Engineer: The target is the 16S rRNA (guanine(966)-N(2))-methyltransferase RsmD from Clostridia, possibly just one domain of it.

Target sequence: MIAGSARGIPLMTPRGSSTRPTGDKVKEALFSILTPRLPEANFLDLFAGTGQIGLEAASRDAGQVVLIESAPQCLQVIRENIIKTRLADKVALMSVDVFWAVHKLRHNGRKFDIIFLDPPYNRAYATLNRLADDLQALLAPAGLLVLEHDAKEATQPFVTNLKLSRSCQYGASMLSFYQL

Starting minibinder: SEEKDRVEDRLLPALGELFDDGDDSDERLGEAQAYVNIIKAGVAAAQNPEELEAVYQKIKAALQ

Modelled complex:
């Protein structure tokens, strides 16, 4: 954890994983950009993995954070990380398939100020295209959608009402920012 | 495949209706995930568009 109420708390990772130096650099750059939007923000972390992004947002005064993850090895890790960081009051885990989760959140009338997703490699644009209608409906009018993807991932034609407003490359990773 | 993804996405409204009861507990979400697993398995097993449409109609009826 880089900053906020859980600063300095190490997060658990699935067995066999190692901490990536570029991952920490990307996380710091992301939150440097997000800082003005974070206080009391509703935050959605799709493909949450260890929960590192959503938990950092909650630690930095986000209002409510929803983590979506379905992989069993990640779910165990996320639950332990929520306990370690003492962020359970701010963080909700949806332990279901991401495509169904966004549909359910939309059906419930949910809105998010920040939506973050880090889909499987080589599928970031395809995944965003498949989710686009639901994510557009979930995004607050002044909200920001952030896609983390490999800088080498081939660009596909993208059809959505979401507009690309910023792209930033950090080594092998890229952050792409979309707005309504 | 893209066609199989579309069939899965067509079934989401019916799944949403079935689980539109205000219960967001981990147990209730696990029940919904079990249906998602059935949908994915049925769609993956289809070998042609006719089978895929039959799977869609069968699952859609079961979710009502």
């Amino acid at each position: 954890m880089i900053a906020g109420s859980a600063r300095g708390i190490p997060l658990m990772t699935p067995r066999g994983s190692s901490t990536r130096p570029t991952g920490d650099k990307v996380k710091e750059a992301l939150f440097s950009i997000l800082t003005p939007r974070l206080p009391e923000a509703n935050f959605l972390d799709l493909f949450a993995g260890t929960g590192q992004i959503g938990l950092e947002a909650a630690s930095r005064d986000a209002g409510q954070v929803v983590l979506i993850e379905s992989a069993p090895q990640c779910l165990q890790v996320i639950r332990e990380n929520i306990i370690k960081t003492r962020l359970a009051d701010k963080v909700a885990l949806m332990s279901v398939d991401v495509f169904w989760a966004v549909h359910k959140l939309r059906h419930n009338g949910r809105k998010f100020d920040i939506i973050f997703l880090d889909p499987p490699y080589n599928r970031a644009y395809a995944t965003l295209n498949r989710l686009a209608d639901d994510l557009q409906a979930l995004l607050a009018p002044a909200g920001l959608l952030v896609l983390e993807h490999d800088a080498k991932e081939a660009t596909q034609p993208f059809v959505t009402n979401l507009k690309l407003s910023r792209s930033c490359q950090y080594g092998a990773s890229m952050l792409s920012f979309y707005q309504l | 495949s893209e066609e199989k993804d579309r069939v899965e996405d067509r079934l989401l409204p019916a799944l949403g209706e079935l689980f539109d009861d205000g219960d967001d507990s981990d147990e209730r979400l696990g029940e919904a995930q079990a249906y998602v697993n059935i949908i994915k398995a049925g769609v993956a097993a289809a070998q042609n568009p006719e089978e895929l449409e039959a799977v869609y109609q069968k699952i859609k009826a079961a979710l009502q």

Analyst: All structures and binding effects here are computed, with no experimental measurement behind them.

Engineer: Consider binder lysine 40 to isoleucine, in helix 2. The lysine forms a salt bridge with the target's Asp97, though it also lies near the target's like-charged Arg130. Does the edit raise, lower or preserve binding?

Analyst: It lowers predicted binding, and no reliable pose emerges. Losing the salt bridge probably costs more than easing the repulsion gains.

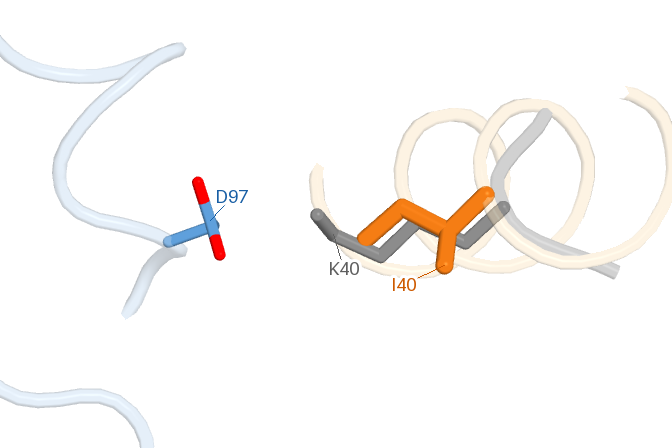
Lysine 40 to isoleucine by target Asp97, with the old side chain gray, the new one orange and target residues blue. Here and below, any dashes link polar atoms that lie close in one sampled model; the text goes by what most predictions agree on, which may be fewer bonds.

Engineer: Next come aspartate 5 to asparagine and leucine 29 to valine. Asp5, in helix 1, pairs with target Arg130; Leu29, in helix 2, rests on target Val96 and Trp100. Is binding better or worse?

Analyst: Worse, by prediction, with the placement uncertain. Either the lost charge or the shorter hydrophobic side chain could be responsible.

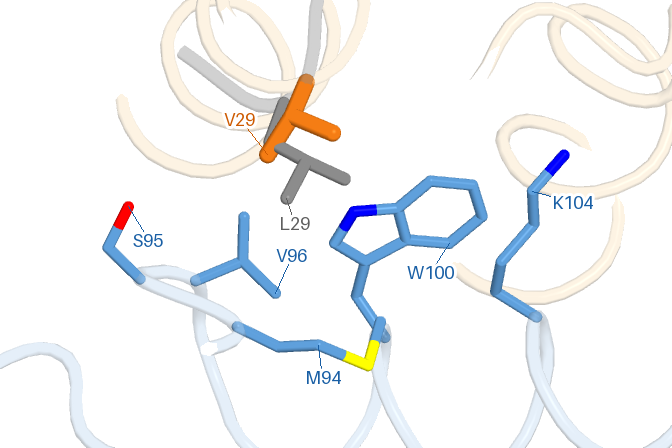
Leucine 29 to valine near target Val96 and Trp100.

Engineer: Asp9 in the binder's helix 1 also lies against target Arg130 in a salt bridge. How does aspartate 9 to glutamate affect the bound state?

Analyst: It is predicted to be destabilised, with no dependable pose. The charge is unchanged, so the extra length may misplace the carboxylate.

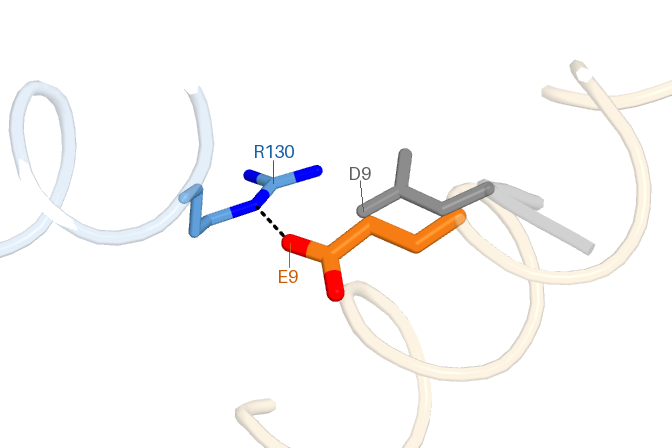
Aspartate 9 to glutamate beside target Arg130.

Engineer: Should leucine 15 to phenylalanine go into affinity maturation? This helix 1 leucine contacts target Trp100.

Analyst: No; it is expected to undermine binding, and the docking becomes uncertain. A rigid ring may not fit where leucine does.

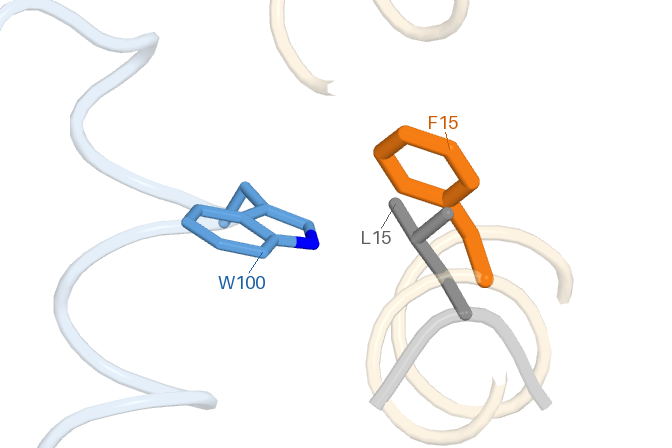
Leucine 15 to phenylalanine beside target Trp100.

Engineer: Binder Phe19, in helix 1, only grazes target Trp100 and Lys104. Is complex formation favoured or disfavoured by phenylalanine 19 to leucine?

Analyst: Neither, in the prediction. Leucine brushes the same residues, while binder Leu12 loses touch with Trp100. Such marginal contact at 19 may explain the tolerance. The starting design remains the current lead.

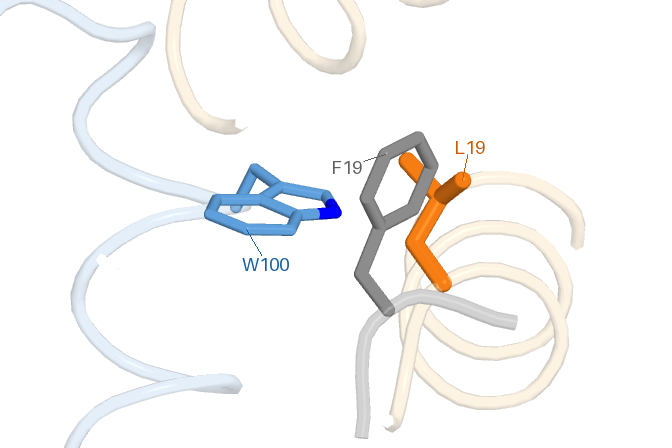
Phenylalanine 19 to leucine near target Trp100.

Engineer: Take glutamate 8 to glutamine, at another helix 1 salt bridge to target Arg130. Is this mutant a weaker or stronger partner?

Analyst: Weaker, the modelling suggests, and its pose is unresolved. Glutamine is similar in size but neutral, which points to the charge mattering.

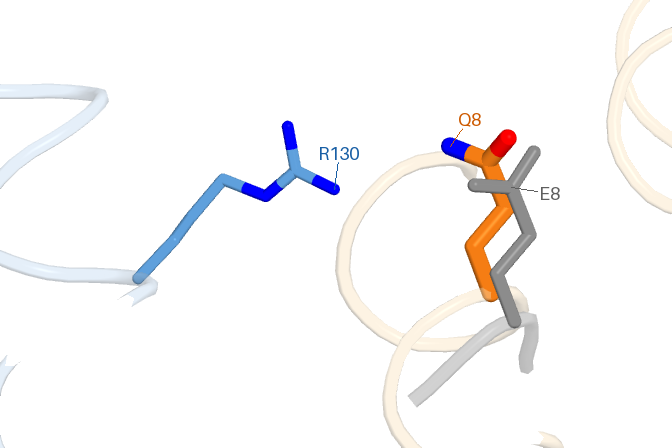
Glutamate 8 to glutamine beside target Arg130.

Engineer: Consider leucine 15 to tyrosine with glutamine 33 to asparagine. Leu15 meets target Trp100; Gln33, in helix 2, lies on target Val96 and hydrogen-bonds to the backbone of Asp97. Does binding rise, fall or hold?

Analyst: Predicted binding falls, leaving no trustworthy pose. Tyrosine may crowd the site, as phenylalanine might, or asparagine may fall short of the backbone.

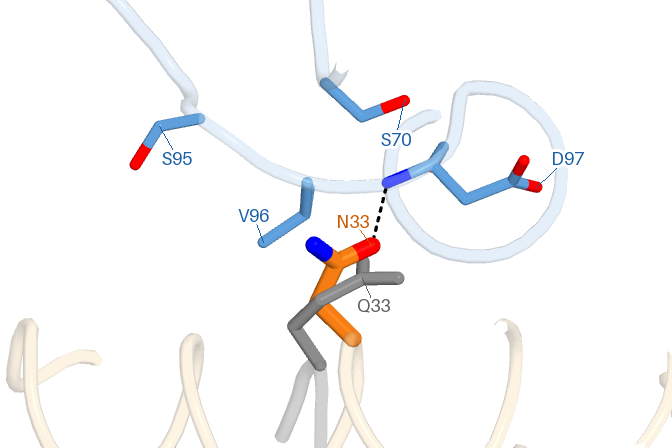
Glutamine 33 to asparagine near target Val96 and Asp97.

Engineer: Binder Val36, in helix 2, sits against target Asp97 and Trp100. Does the valine 36 to arginine mutant bind better or worse than the current lead?

Analyst: Worse, as computed, with no clear docking. Arginine could in principle pair with Asp97, but it may be too long and polar here, and target Arg130 could repel it.

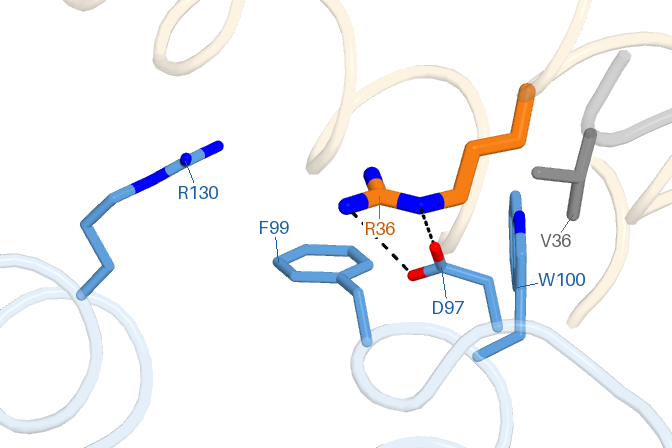
Valine 36 to arginine among target Asp97, Phe99, Trp100 and Arg130.

Engineer: Binder Leu12, in helix 1, contacts target Phe99 and Trp100. What does leucine 12 to valine do to the bound state?

Analyst: It destabilises the modelled complex, whose geometry becomes uncertain. Valine probably covers too little of those rings.

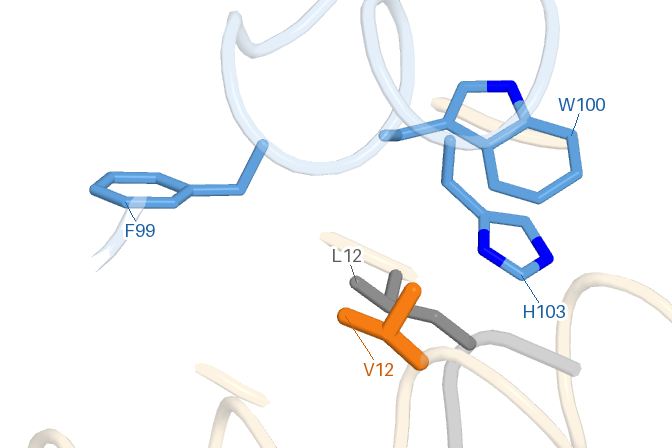
Leucine 12 to valine near target Phe99, Trp100 and His103.

Engineer: At that same aromatic contact, should leucine 12 to lysine go into maturation?

Analyst: No; predicted binding suffers, and again no pose is convincing. Lysine has the reach, but its charge likely suits this hydrophobic patch poorly.

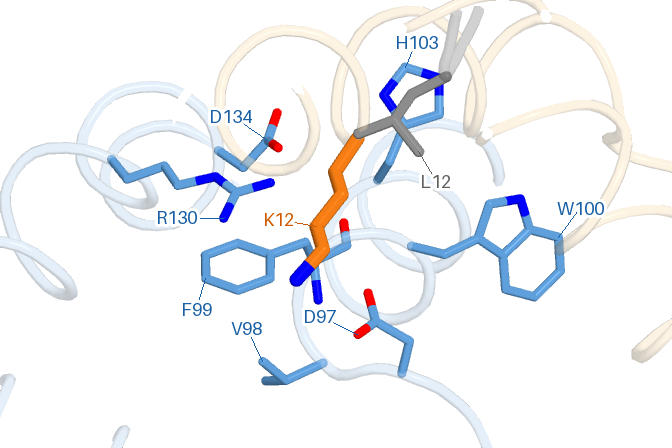
Leucine 12 to lysine, overlaid on the earlier design's pose, near target Phe99, Trp100 and Arg130.

Engineer: Now aspartate 24 to glutamine with leucine 29 to methionine. Asp24, in the binder's loop, pairs with target Lys104, and Leu29 touches target Val96 and Trp100. Is complex formation favoured or disfavoured?

Analyst: Neither; it is computed to be about equal, so the current lead stays. Met29 keeps leucine's contacts, while Gln24 gives up the salt bridge and just skims target Asn108. Binder Asp20 stops packing against target His107, but binder Asp26 gains a salt bridge to target Arg79, which may compensate.

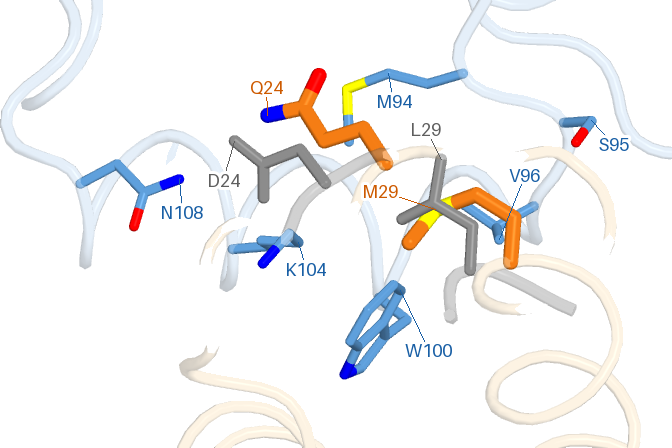
Leucine 29 to methionine and aspartate 24 to glutamine near target Val96, Trp100, Lys104 and Asn108.

Engineer: Another mutant combines aspartate 20 to glutamate and lysine 40 to glutamate. Asp20, in the loop, touches and hydrogen-bonds to target His107; Lys40 pairs with target Asp97. Weaker or stronger?

Analyst: Weaker, it is predicted, without a settled pose. Glu40 would face a like charge at Asp97, though the longer Glu20 could also contribute.

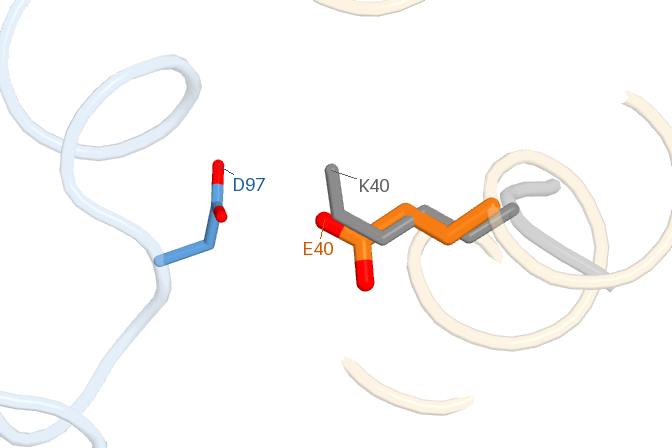
Lysine 40 to glutamate, overlaid on the earlier design's pose, beside target Asp97.

Engineer: Consider leucine 29 to phenylalanine with glutamine 33 to methionine. Both old residues touch target Val96; Leu29 also meets Trp100, and Gln33 bonds to Asp97's backbone. Is binding raised, lowered or preserved?

Analyst: Lowered, in the model, with the arrangement in doubt. Methionine cannot replace glutamine's hydrogen bond, and the ring may be too bulky, but their effects can't be separated.

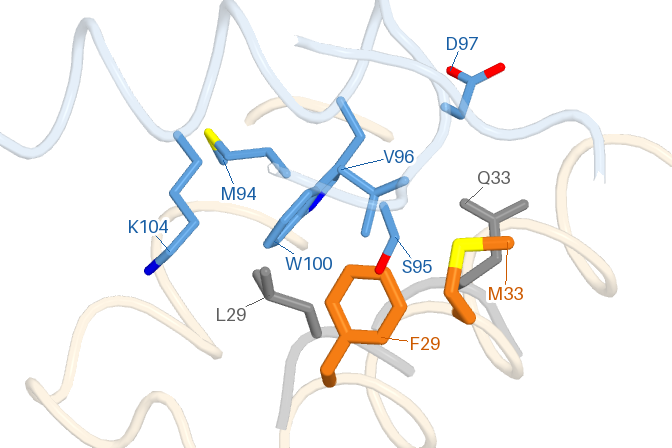
Leucine 29 to phenylalanine and glutamine 33 to methionine, overlaid on the earlier design's pose, near target Val96, Asp97 and Trp100.

Engineer: Binder Pro13, in helix 1, leans on target His103. Tell me whether the proline 13 to lysine mutant binds the target better or worse than the current lead.

Analyst: Better, by prediction, and this mutant becomes the current lead. Lys13 still contacts His103, and binder Lys40 now also packs against target Asp97. The contacts explain little; removing a proline may steady the helix.

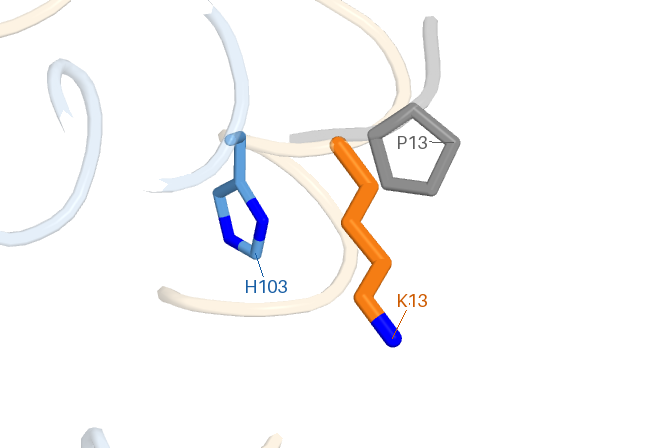
Proline 13 to lysine beside target His103.

Engineer: With Lys13 in place, how does glutamate 8 to aspartate affect the bound state? Glu8 forms a salt bridge with target Arg130.

Analyst: The computed complex is destabilised. Asp8 keeps the bridge, so contacts alone don't explain it. Given the glutamine result, this position may need both charge and reach.

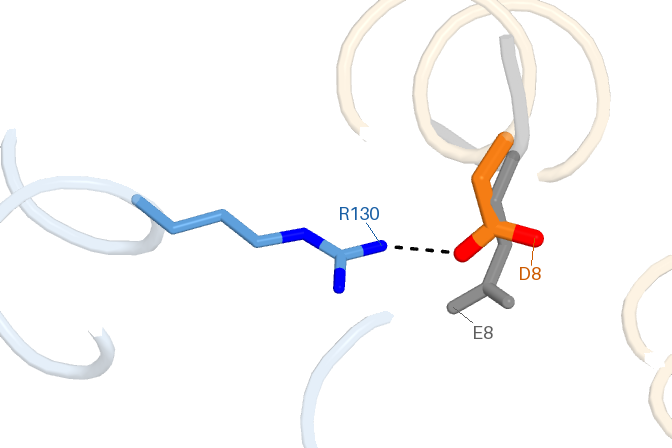
Glutamate 8 to aspartate beside target Arg130.

Engineer: Should leucine 15 to valine, where the binder meets target Trp100, go into maturation?

Analyst: No; it is expected to weaken binding. Val15 still touches Trp100, but binder Leu12 and Phe19 lose their packing against it. With the aromatic replacements also faring worse, leucine's shape seems to fit best.

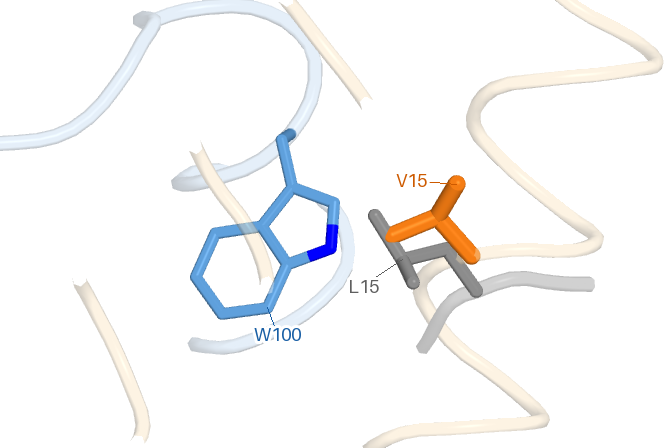
Leucine 15 to valine beside target Trp100.

Engineer: Next are leucine 12 to phenylalanine and valine 36 to isoleucine. Leu12 contacts target Phe99 and Trp100, and Val36 contacts target Asp97 and Trp100. Is complex formation favoured or disfavoured?

Analyst: Favoured, in the prediction, so both join Lys13 in the current lead. Both keep those contacts, and Phe12 adds a backbone hydrogen bond with Trp100. Binder Leu29 leaves Trp100, and Lys40 loses its added packing on Asp97. Larger hydrophobic groups probably fill the space better, though neither edit can be credited alone.

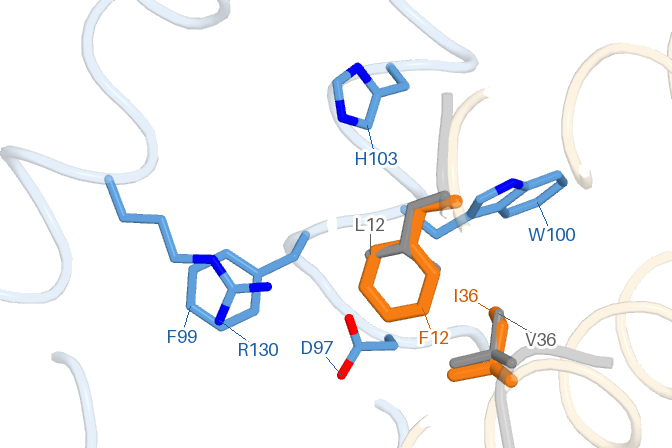
Leucine 12 to phenylalanine and valine 36 to isoleucine near target Asp97, Phe99 and Trp100.

Engineer: Binder Gly16, in helix 1, hardly reaches target Trp100. Does glycine 16 to valine give a weaker or stronger partner?

Analyst: Much stronger in the prediction, making it the current lead. Val16 nestles against target Trp100, His103, Lys104 and His107, apparently filling a gap that glycine leaves. Binder Phe12 now reaches His103, and binder Asp26 pairs with target Arg79, while binder Asp24 loses its bridge to Lys104.

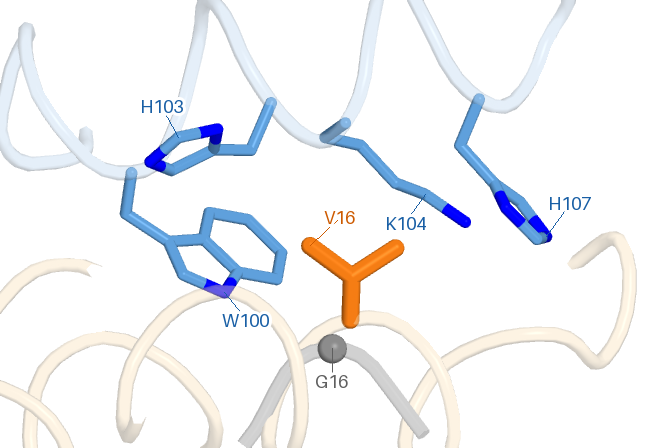
Glycine 16 to valine among target Trp100, His103, Lys104 and His107.

Engineer: Which design is best overall?

Analyst: That one, carrying Phe12, Lys13, Val16 and Ile36. It is predicted to bind far better than the start, with a confidently modelled interface.

Final sequence: SEEKDRVEDRLFKALVELFDDGDDSDERLGEAQAYINIIKAGVAAAQNPEELEAVYQKIKAALQ

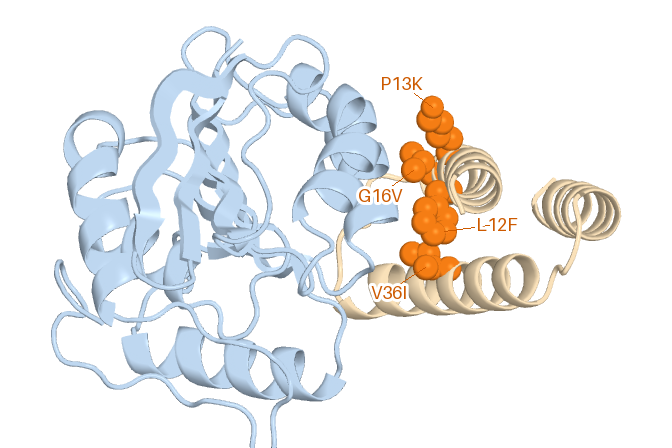
The final complex, with the target pale blue, the binder pale orange and side chains that differ from the start as orange spheres.

Engineer: What does this target want from a binder?

Analyst: The predictions favour a close hydrophobic fit around target Trp100 and its helical neighbours. On the binder, that means valine at 16, leucine at 15, and phenylalanine at 12 together with isoleucine at 36, supported by Phe19 and Ala32. Lysine is preferred to proline at 13.

Around that core, they favour keeping binder Asp5, Glu8 and Asp9 facing target Arg130, Lys40 and Gln33 at target Asp97, Leu29 on target Val96, and Asp20 at target His107. Binder positions 19 and 24 look more forgiving.

They disfavour valine at 12 or 15, an aromatic ring at 15, positive charge at 12 or 36, and losing the lysine at 40. Even swapping aspartate and glutamate at 8 or 9 weakens predicted binding, so length appears to matter alongside charge.